Designing a nanobody against Shewanella CutA

The starting design is a nanobody of 118 residues that rests its CDR2 and CDR3 loops against the divalent-cation tolerance protein CutA from Shewanella. All structures and binding outcomes here are computed, not measured.

Target sequence: MQPEYLMVITTCPDHDCAQRIASALVQAKLAACVQIVSPVTSVYHWQEQVCQETEYPLHIKCQAKHYQQLQQELQNLHPYEVPQIVAVPLTYGLPAYFDWIKDTTQP

Starting nanobody: QVQLQESGGGLVQAGGSLRLSCAASGYISSIGWMGWYRQAPGKEREFVAAIYRNGYTRYADSVKGRFTISRDNAKNTVYLQMNSLKPEDTAVYYCAAARGGRLQPDYWGQGTQVTVSS

A model of the two together, with the target as the first chain:
């Protein structure tokens, strides 16, 4: 079954960037809600070293049918050339909450 | 691979202004952001400002409203306009750059001294 609703995840270099992107996606009616999450430590390999960075995650609630348009706008706004942009399906949820997502996302 | 050359440091009175420049050469097409760090005597190197390829700018809280970072793409040069300088801004200023848009610098300049007298 294909999901109707998604949570899209990206990470930002600072809180101001996270706020700018969150506001833009909601104003464009691509996202119903964007949560700016407490900062995380990203641990990863880069140039044969293990690196750590502080990043600010966004949890973006949207309809799956708008994902491609949302991804494009997110890429346009994001300062990284290859940002993390991944989606998880919202398999179960309160029906009224899903109805709200649908009613509020009409880009 | 990427070379960074700073210029524009010097001595200035409190309340004054300076403009720092950093010219990049080499494999500059891979650079995701350029920016500035600074290090005062006896302190750790700290972030000051950065400008990303798409034009997004980021500042340390201590310099917001006083410093402005900008870029001249034709010259592969970034500028740091420092206004309303305070003695606390006295430091060696290092140009920095990173590939792939990561926060950690891959490249450093040699540094330029900025001294703000009271």
């Amino acid at each position: 079954m294909q999901p109707e609703y998604l949570m899209v995840i990206t990470t930002c270099p600072d809180h101001d960037c996270a706020q700018r992107i969150a506001s833009a996606l909601v104003q464009a009616k691509l996202a119903a809600c964007v949560q700016i999450v407490s900062p995380v430590t990203s641990v990863y390999h880069w140039q044969e070293q293990v690196c750590q960075e502080t990043e600010y995650p966004l949890h973006i609630k949207c309809q799956a049918k708008h994902y491609q348009q949302l991804q494009q706008e997110l890429q346009n706004l994001h300062p990284y050339e290859v940002p993390q942009i991944v989606a998880v399906p919202l398999t179960y949820g309160l029906p009224a909450y899903f109805d709200w997502i649908k009613d509020t996302t009409q880009p | 691979q990427v070379q960074l050359q700073e210029s524009g440091g010097g001595l200035v009175q409190a309340g004054g202004s300076l403009r720092l420049s950093c010219a990049a050469s080499g494999y500059i097409s891979s650079i995701g952001w350029m920016g500035w760090y600074r290090q005062a005597p006896g302190k750790e190197r700290e972030f000051v400002a950065a400008i990303y390829r798409n034009g997004y700018t980021r500042y340390a809280d201590s310099v917001k409203g006083r410093f402005t970072i900008s870029r001249d793409n034709a010259k592969n040069t970034v500028y740091l306009q420092m206004n309303s300088l305070k003695p606390e801004d006295t430091a060696v200023y290092y140009c920095a750059a990173a590939r792939g848009g990561r926060l950690q610098p891959d490249y450093w300049g040699q540094g330029t001294q900025v001294t703000v007298s009271s």

Numbering runs sequentially along each chain, without an antibody scheme. CDR2 lies against the target's Pro13 to Arg20 and Leu77 to Glu81, while CDR3 reaches strand residues, including the target's Tyr44, Trp46 and Glu53. Each trial makes one replacement in the best nanobody so far, called the reference.

Trial 1 is Tyr56Ile, in CDR2. The tyrosine hydrogen-bonds to the target's Asp14 and Cys17 backbone and packs against Cys17, Arg20 and Pro79. Grafting this replacement onto the reference greatly loosens its predicted grip. No reliable pose emerges, probably because isoleucine has neither the broad ring nor the hydroxyl.

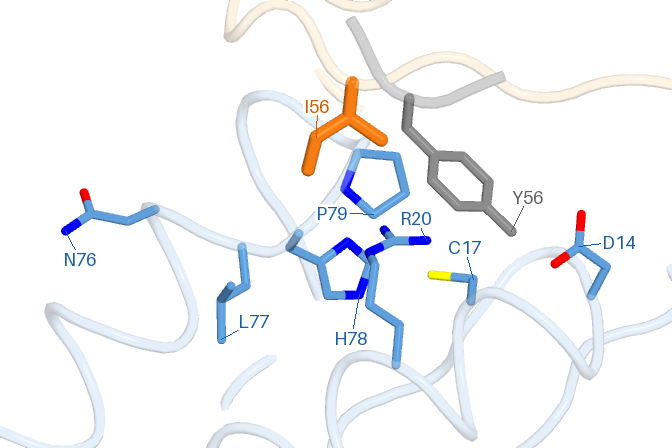
Tyr56Ile, with the old side chain in gray, the new one in orange and target residues, including Asp14, Cys17, Arg20 and Pro79, in blue. These views use one predicted model apiece and draw its polar contacts as dashes; the text goes by what most predictions agree on, which may be fewer bonds.

Trial 2 is Arg58Asn, replacing a CDR2 arginine that lies against the target's Pro13 and Asp14. With this change, we see much looser predicted binding. The nanobody cannot be placed with confidence. Asparagine may be too short to cover the proline, and it offers no positive charge near the aspartate.

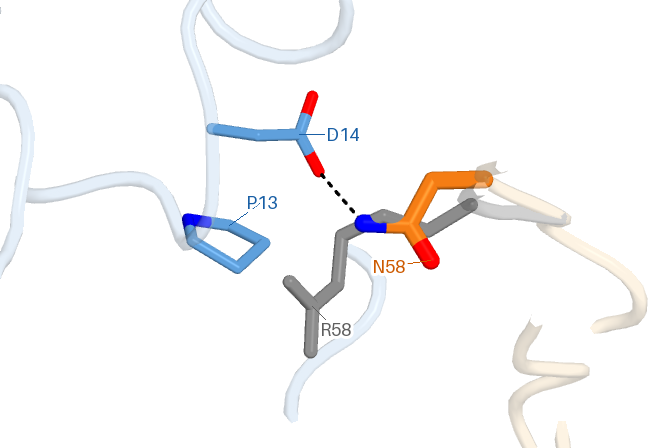
Arg58Asn with the target's Pro13 and Asp14.

Trial 3 is Leu103Lys, in CDR3. The leucine packs against the target's Pro13 and Glu53, and its backbone hydrogen-bonds to Glu53. The variant is predicted to perform better and becomes the reference. Lysine keeps the packing, hydrogen-bonds to the backbone of the target's Pro13 and Thr54, and forms a salt bridge with Glu53. Its hydrocarbon stem seems to stand in for leucine while its amine reaches polar partners.

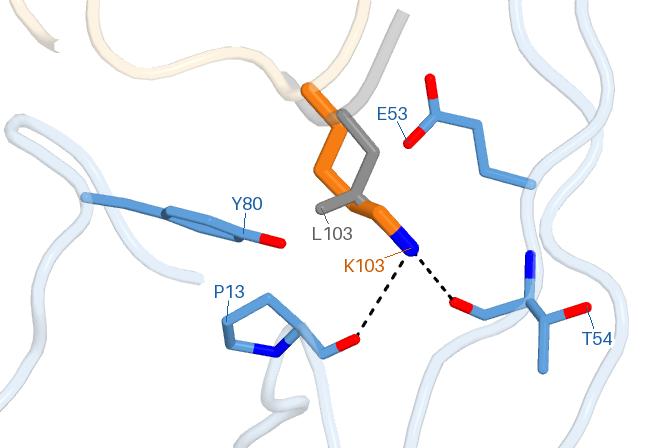
Leu103Lys with the target's Pro13, Glu53, Thr54 and Tyr80.

Trial 4 is Thr57Leu, at a CDR2 position with no persistent target contact. When it is modeled, the complex is stabilized, so Leu57 joins Lys103 in the reference. Leucine makes no lasting contact either, leaving the gain unexplained by the interface.

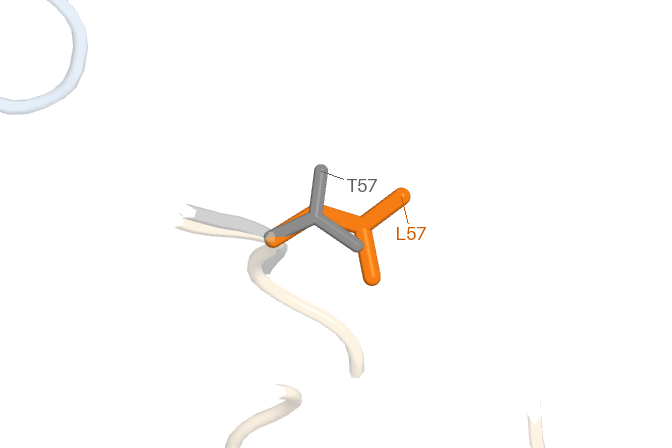
Thr57Leu, with no target residue near enough to draw.

Trial 5 is Lys103Glu. In the current reference, the lysine retains its packing and its bonds to the target's backbone, though the Glu53 salt bridge no longer appears. Reversing the charge sharply loosens the predicted grip. There is no trustworthy pose, but glutamate cannot donate those hydrogen bonds and would likely repel the target's Glu53.

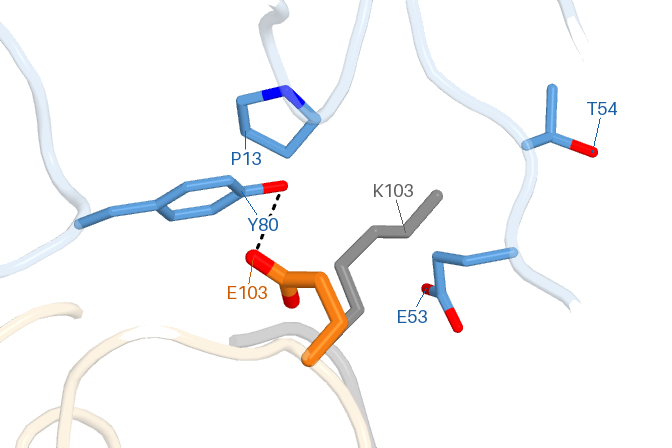
Lys103Glu with the target's Pro13, Glu53, Thr54 and Tyr80.

Trial 6 is Ala98Ser, at a CDR3 alanine that makes no consistent contact with the target. If we introduce it, predicted binding becomes much tighter, and Ser98 is carried forward. Serine only grazes the target's Trp46, while the nanobody's Arg53 regains packing against the target's Glu81, a starting contact that had lapsed. So little direct contact suggests an indirect effect, perhaps on loop shape.

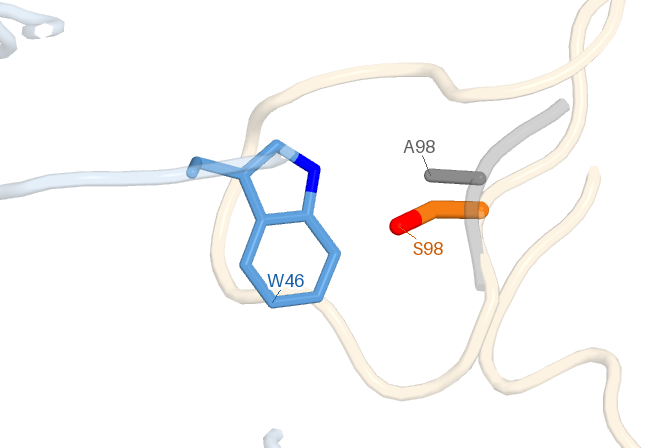
Ala98Ser with the target's Trp46.

Trial 7 is Gly100Phe, replacing a CDR3 glycine that just brushes the target's Glu81. This variant is predicted to perform worse than the reference. The ring packs against Glu81, but the nanobody's Arg53 stops doing so. A nonpolar ring is plausibly a poorer partner for that carboxylate than arginine is.

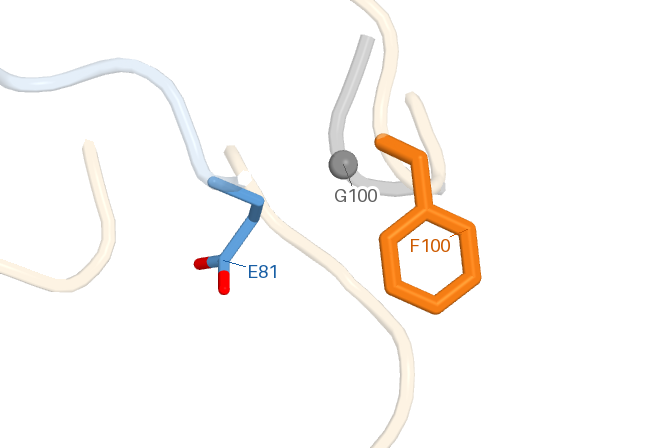
Gly100Phe with the target's Glu81.

Trial 8 is Arg102Tyr, in CDR3. The arginine packs against the target's Tyr44 and Tyr80 and forms a salt bridge with Glu55. In the model, the complex is strongly destabilized. Tyrosine packs against the target's Trp46 and Tyr80 and bonds to the Val82 backbone, and the nanobody's Lys103 and Gln104 gain contacts. These apparently cannot make up for losing the Glu55 bridge and the packing of the nanobody's Arg53.

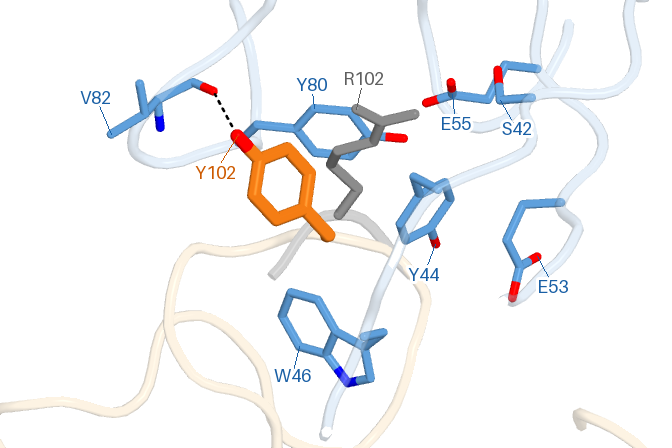
Arg102Tyr with target residues including Tyr44, Trp46, Glu55, Tyr80 and Val82.

Trial 9 is Arg102Ala, trimming that same arginine, with its aromatic and acidic partners, to a methyl group. The predicted grip loosens greatly. Alanine packs only against the target's Trp46; the nanobody's Lys103 regains its salt bridge, but Arg53 again loses its packing. With both tyrosine and alanine faring poorly, position 102 appears to need reach and positive charge together.

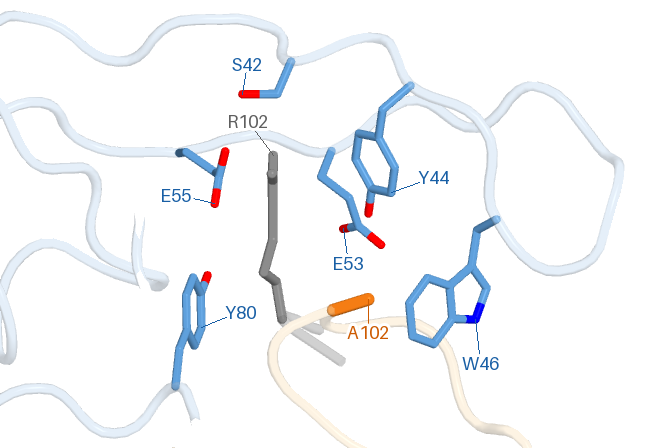
Arg102Ala with target residues including Tyr44, Trp46, Glu55 and Tyr80.

Trial 10 is Tyr52Met, replacing a CDR2 ring that rests on the target's Pro79 and Tyr80. With methionine here, we see far looser predicted binding. No dependable pose is found. Proline and tyrosine pair well with flat aromatic faces, which a flexible methionine probably cannot imitate.

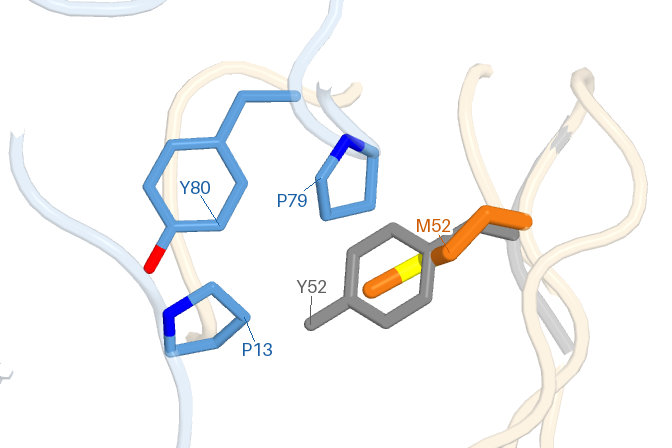
Tyr52Met with the target's Pro13, Pro79 and Tyr80.

Trial 11 is Ser98Thr, adding a methyl group to the serine that skims the target's Trp46. The variant is predicted to perform far worse than the reference. Threonine touches Trp46 just as lightly, but the nanobody's Arg53 loses its packing on the target's Glu81. Since alanine also trails serine, the position may need a hydroxyl without a branch, though the contacts do not show why.

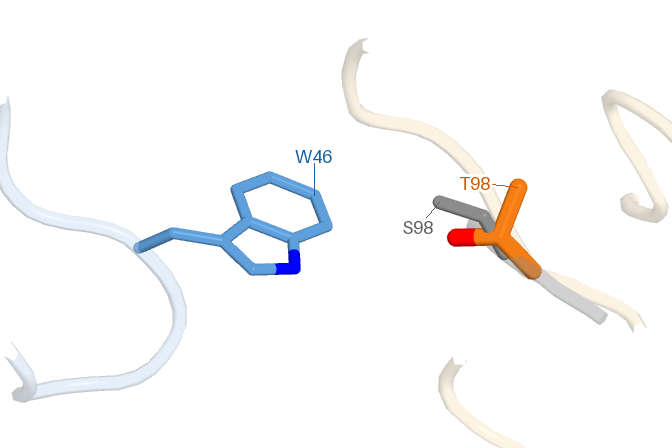
Ser98Thr with the target's Trp46.

Trial 12 is Gly101Asn, at a CDR3 glycine in faint contact with the target's Trp46 and Tyr80. Modeling it destabilizes the complex. Asparagine packs against the target's Val82 and bonds to its backbone, and neighboring CDR3 residues gain contacts. However, the nanobody's Arg102 no longer packs against the target's Tyr80, nor Arg53 against Glu81. The added side chain seems to shift the loop into a less favorable arrangement.

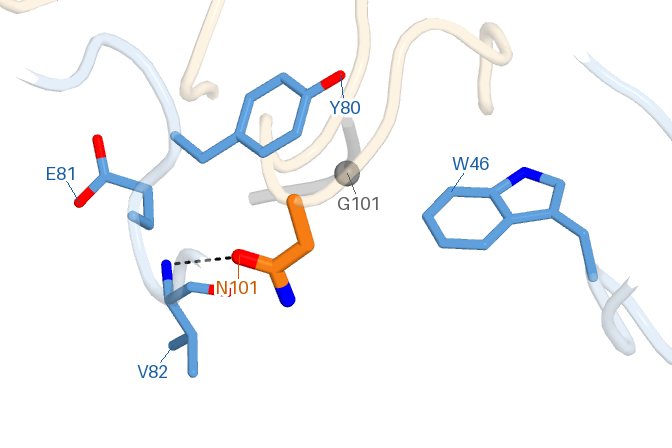
Gly101Asn with the target's Trp46, Tyr80, Glu81 and Val82.

Trial 13 is Gly100Glu, returning to the glycine that lightly meets the target's Glu81. Grafting it onto the reference greatly weakens the predicted grip. Glutamate only skims the target's Trp46, Tyr80 and Glu81, while the nanobody's Arg102 gains packing on Trp46 but loses its bridge to Glu55. Given the phenylalanine result, a side chain may itself be unwelcome here, with negative charge near Glu81 adding to the cost.

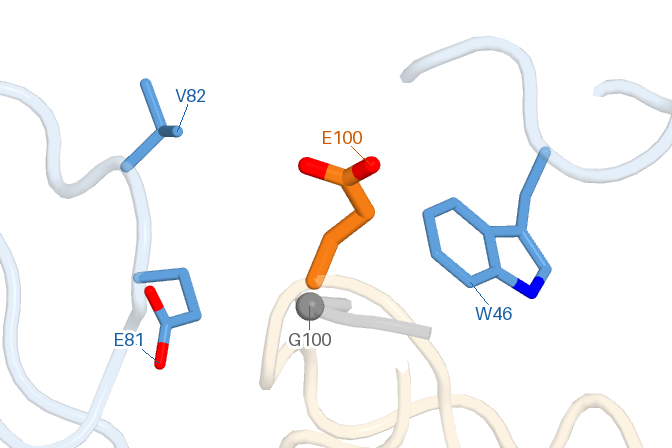
Gly100Glu with the target's Trp46, Glu81 and Val82.

Trial 14 is Lys103Arg, replacing the lysine that lies on the target's Pro13 and Glu53 and bonds to the Pro13 and Thr54 backbone. If we introduce it, predicted binding is much looser. Arginine keeps the packing and the Thr54 bond, and its backbone bonds to Glu53, but the Pro13 bond disappears, as does the packing of the nanobody's Arg53. Positive charge alone is not enough; lysine's compact amine probably fits better than a broad guanidinium group.

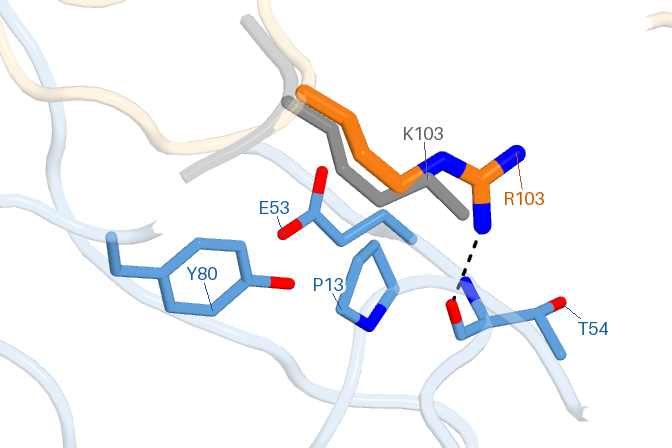
Lys103Arg with the target's Pro13, Glu53, Thr54 and Tyr80.

Trial 15 is Asp106Leu, in CDR3. The aspartate both packs against and hydrogen-bonds to the target's Trp46 and Gln47. The variant is predicted to fall far below the reference. Leucine preserves the packing but cannot accept hydrogen bonds, which likely explains much of the loss. Contacts also shift elsewhere, with the nanobody's Arg53 and Arg102 losing their packing on the target's Glu81 and Tyr80, respectively.

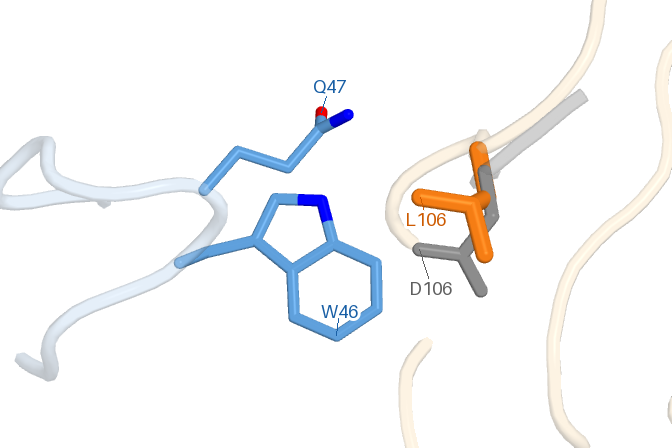
Asp106Leu with the target's Trp46 and Gln47.

Trial 16 is Gln104Trp, replacing a CDR3 glutamine that packs against the target's Trp46 and Cys51 and hydrogen-bonds to Glu53. The modeled complex is destabilized. Tryptophan keeps the packing, and the nanobody's Lys103 now also meets the target's Tyr80, but the Glu53 bond is gone. That polar link seems more valuable than extra bulk.

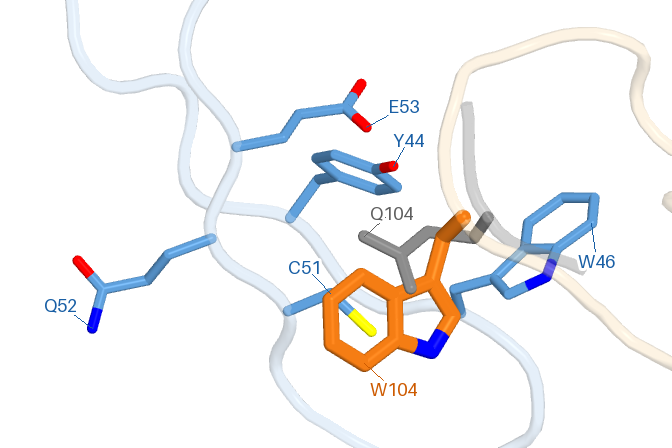
Gln104Trp with target residues including Trp46, Cys51 and Glu53.

Trial 17 is Asn54Gln, in CDR2. The asparagine hydrogen-bonds to the backbone of the target's Asn76, Leu77 and His78, where a helix ends. Lengthening it loosens the predicted grip. Glutamine bonds instead to the backbone of His78 and Pro79 and packs against Pro79. The shorter amide appears better placed to cap the helix end.

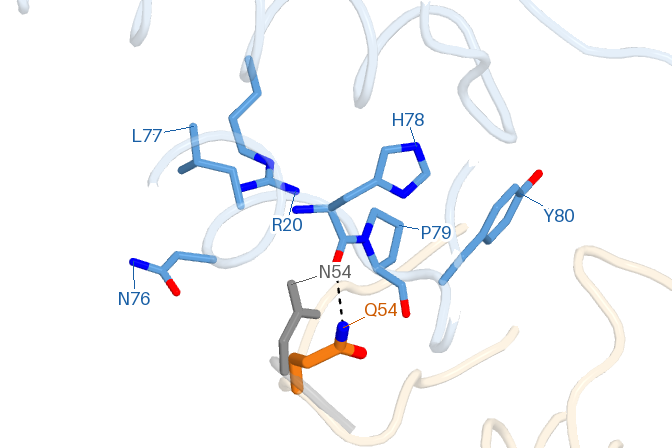
Asn54Gln with target residues including Asn76, Leu77, His78 and Pro79.

Trial 18 is Asn54Met, exchanging that same backbone-bonding amide for a nonpolar chain. Here we see much looser predicted binding. Methionine packs against the target's Pro79 without any hydrogen bond, and the nanobody's Arg53 loses its packing. The order of asparagine, then glutamine, then methionine suggests that both polarity and length matter.

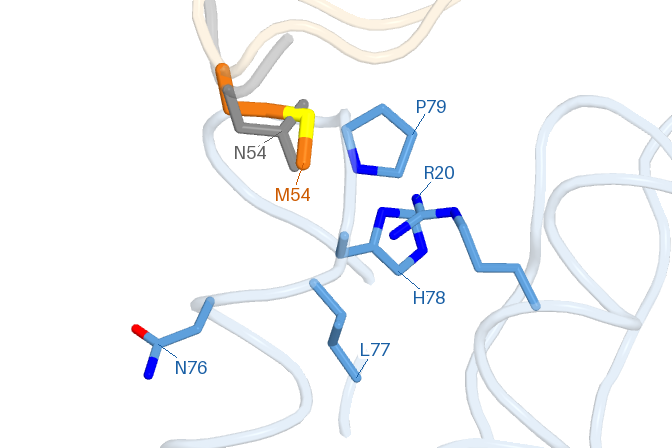
Asn54Met with target residues including Asn76, Leu77, His78 and Pro79.

Trial 19 is Tyr56Gly, removing the side chain that bonds to the target's Asp14 and Cys17 and lies against both, along with Arg20 and Pro79. The variant is predicted to perform far worse than the reference. As with isoleucine, no convincing pose results, supporting the idea that this tyrosine anchors CDR2.

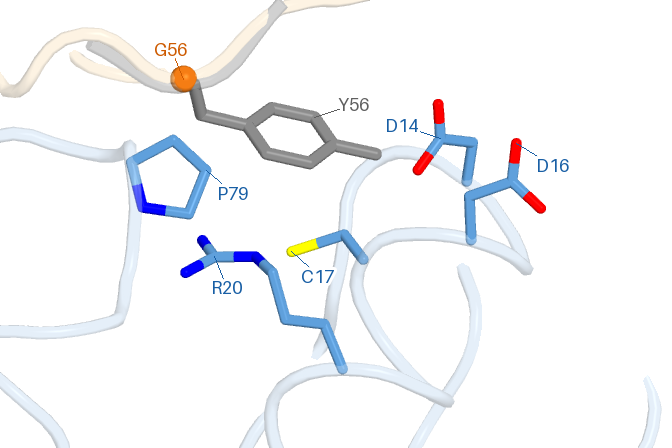
Tyr56Gly laid onto the reference's pose, with the target's Asp14, Asp16, Cys17, Arg20 and Pro79.

The best design overall is Thr57Leu/Ala98Ser/Leu103Lys, which has a confidently modeled interface and is predicted to bind far better than the start.

Final nanobody: QVQLQESGGGLVQAGGSLRLSCAASGYISSIGWMGWYRQAPGKEREFVAAIYRNGYLRYADSVKGRFTISRDNAKNTVYLQMNSLKPEDTAVYYCAASRGGRKQPDYWGQGTQVTVSS

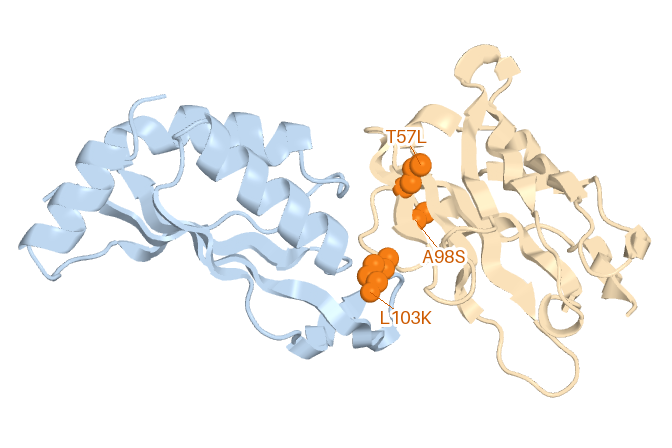
The whole final complex, with the target in pale blue, the nanobody in pale orange and the side chains that differ from the start as orange spheres.

Against this target, the predictions favor a CDR2 with tyrosines at 52 and 56 around the target's Pro79, a short amide at 54 for the helix end, and a long arginine at 58 over the target's Pro13 and Asp14. The nanobody's Arg53 and Lys64 form salt bridges with the target's Glu81 and Asp16, though neither was varied.

In CDR3, they favor arginine at 102 for the target's Tyr44, Tyr80 and Glu55, lysine specifically at 103, and hydrogen-bonding side chains at 104 and 106 for the target's Glu53, Trp46 and Gln47. Serine at 98 and leucine at 57 help with little or no direct contact. The changes to avoid, by these predictions, are new negative charges beside the target's glutamates, side chains in place of the glycines at 100 and 101, branching at 98, and trading a well-placed hydrogen bond or salt bridge for packing alone.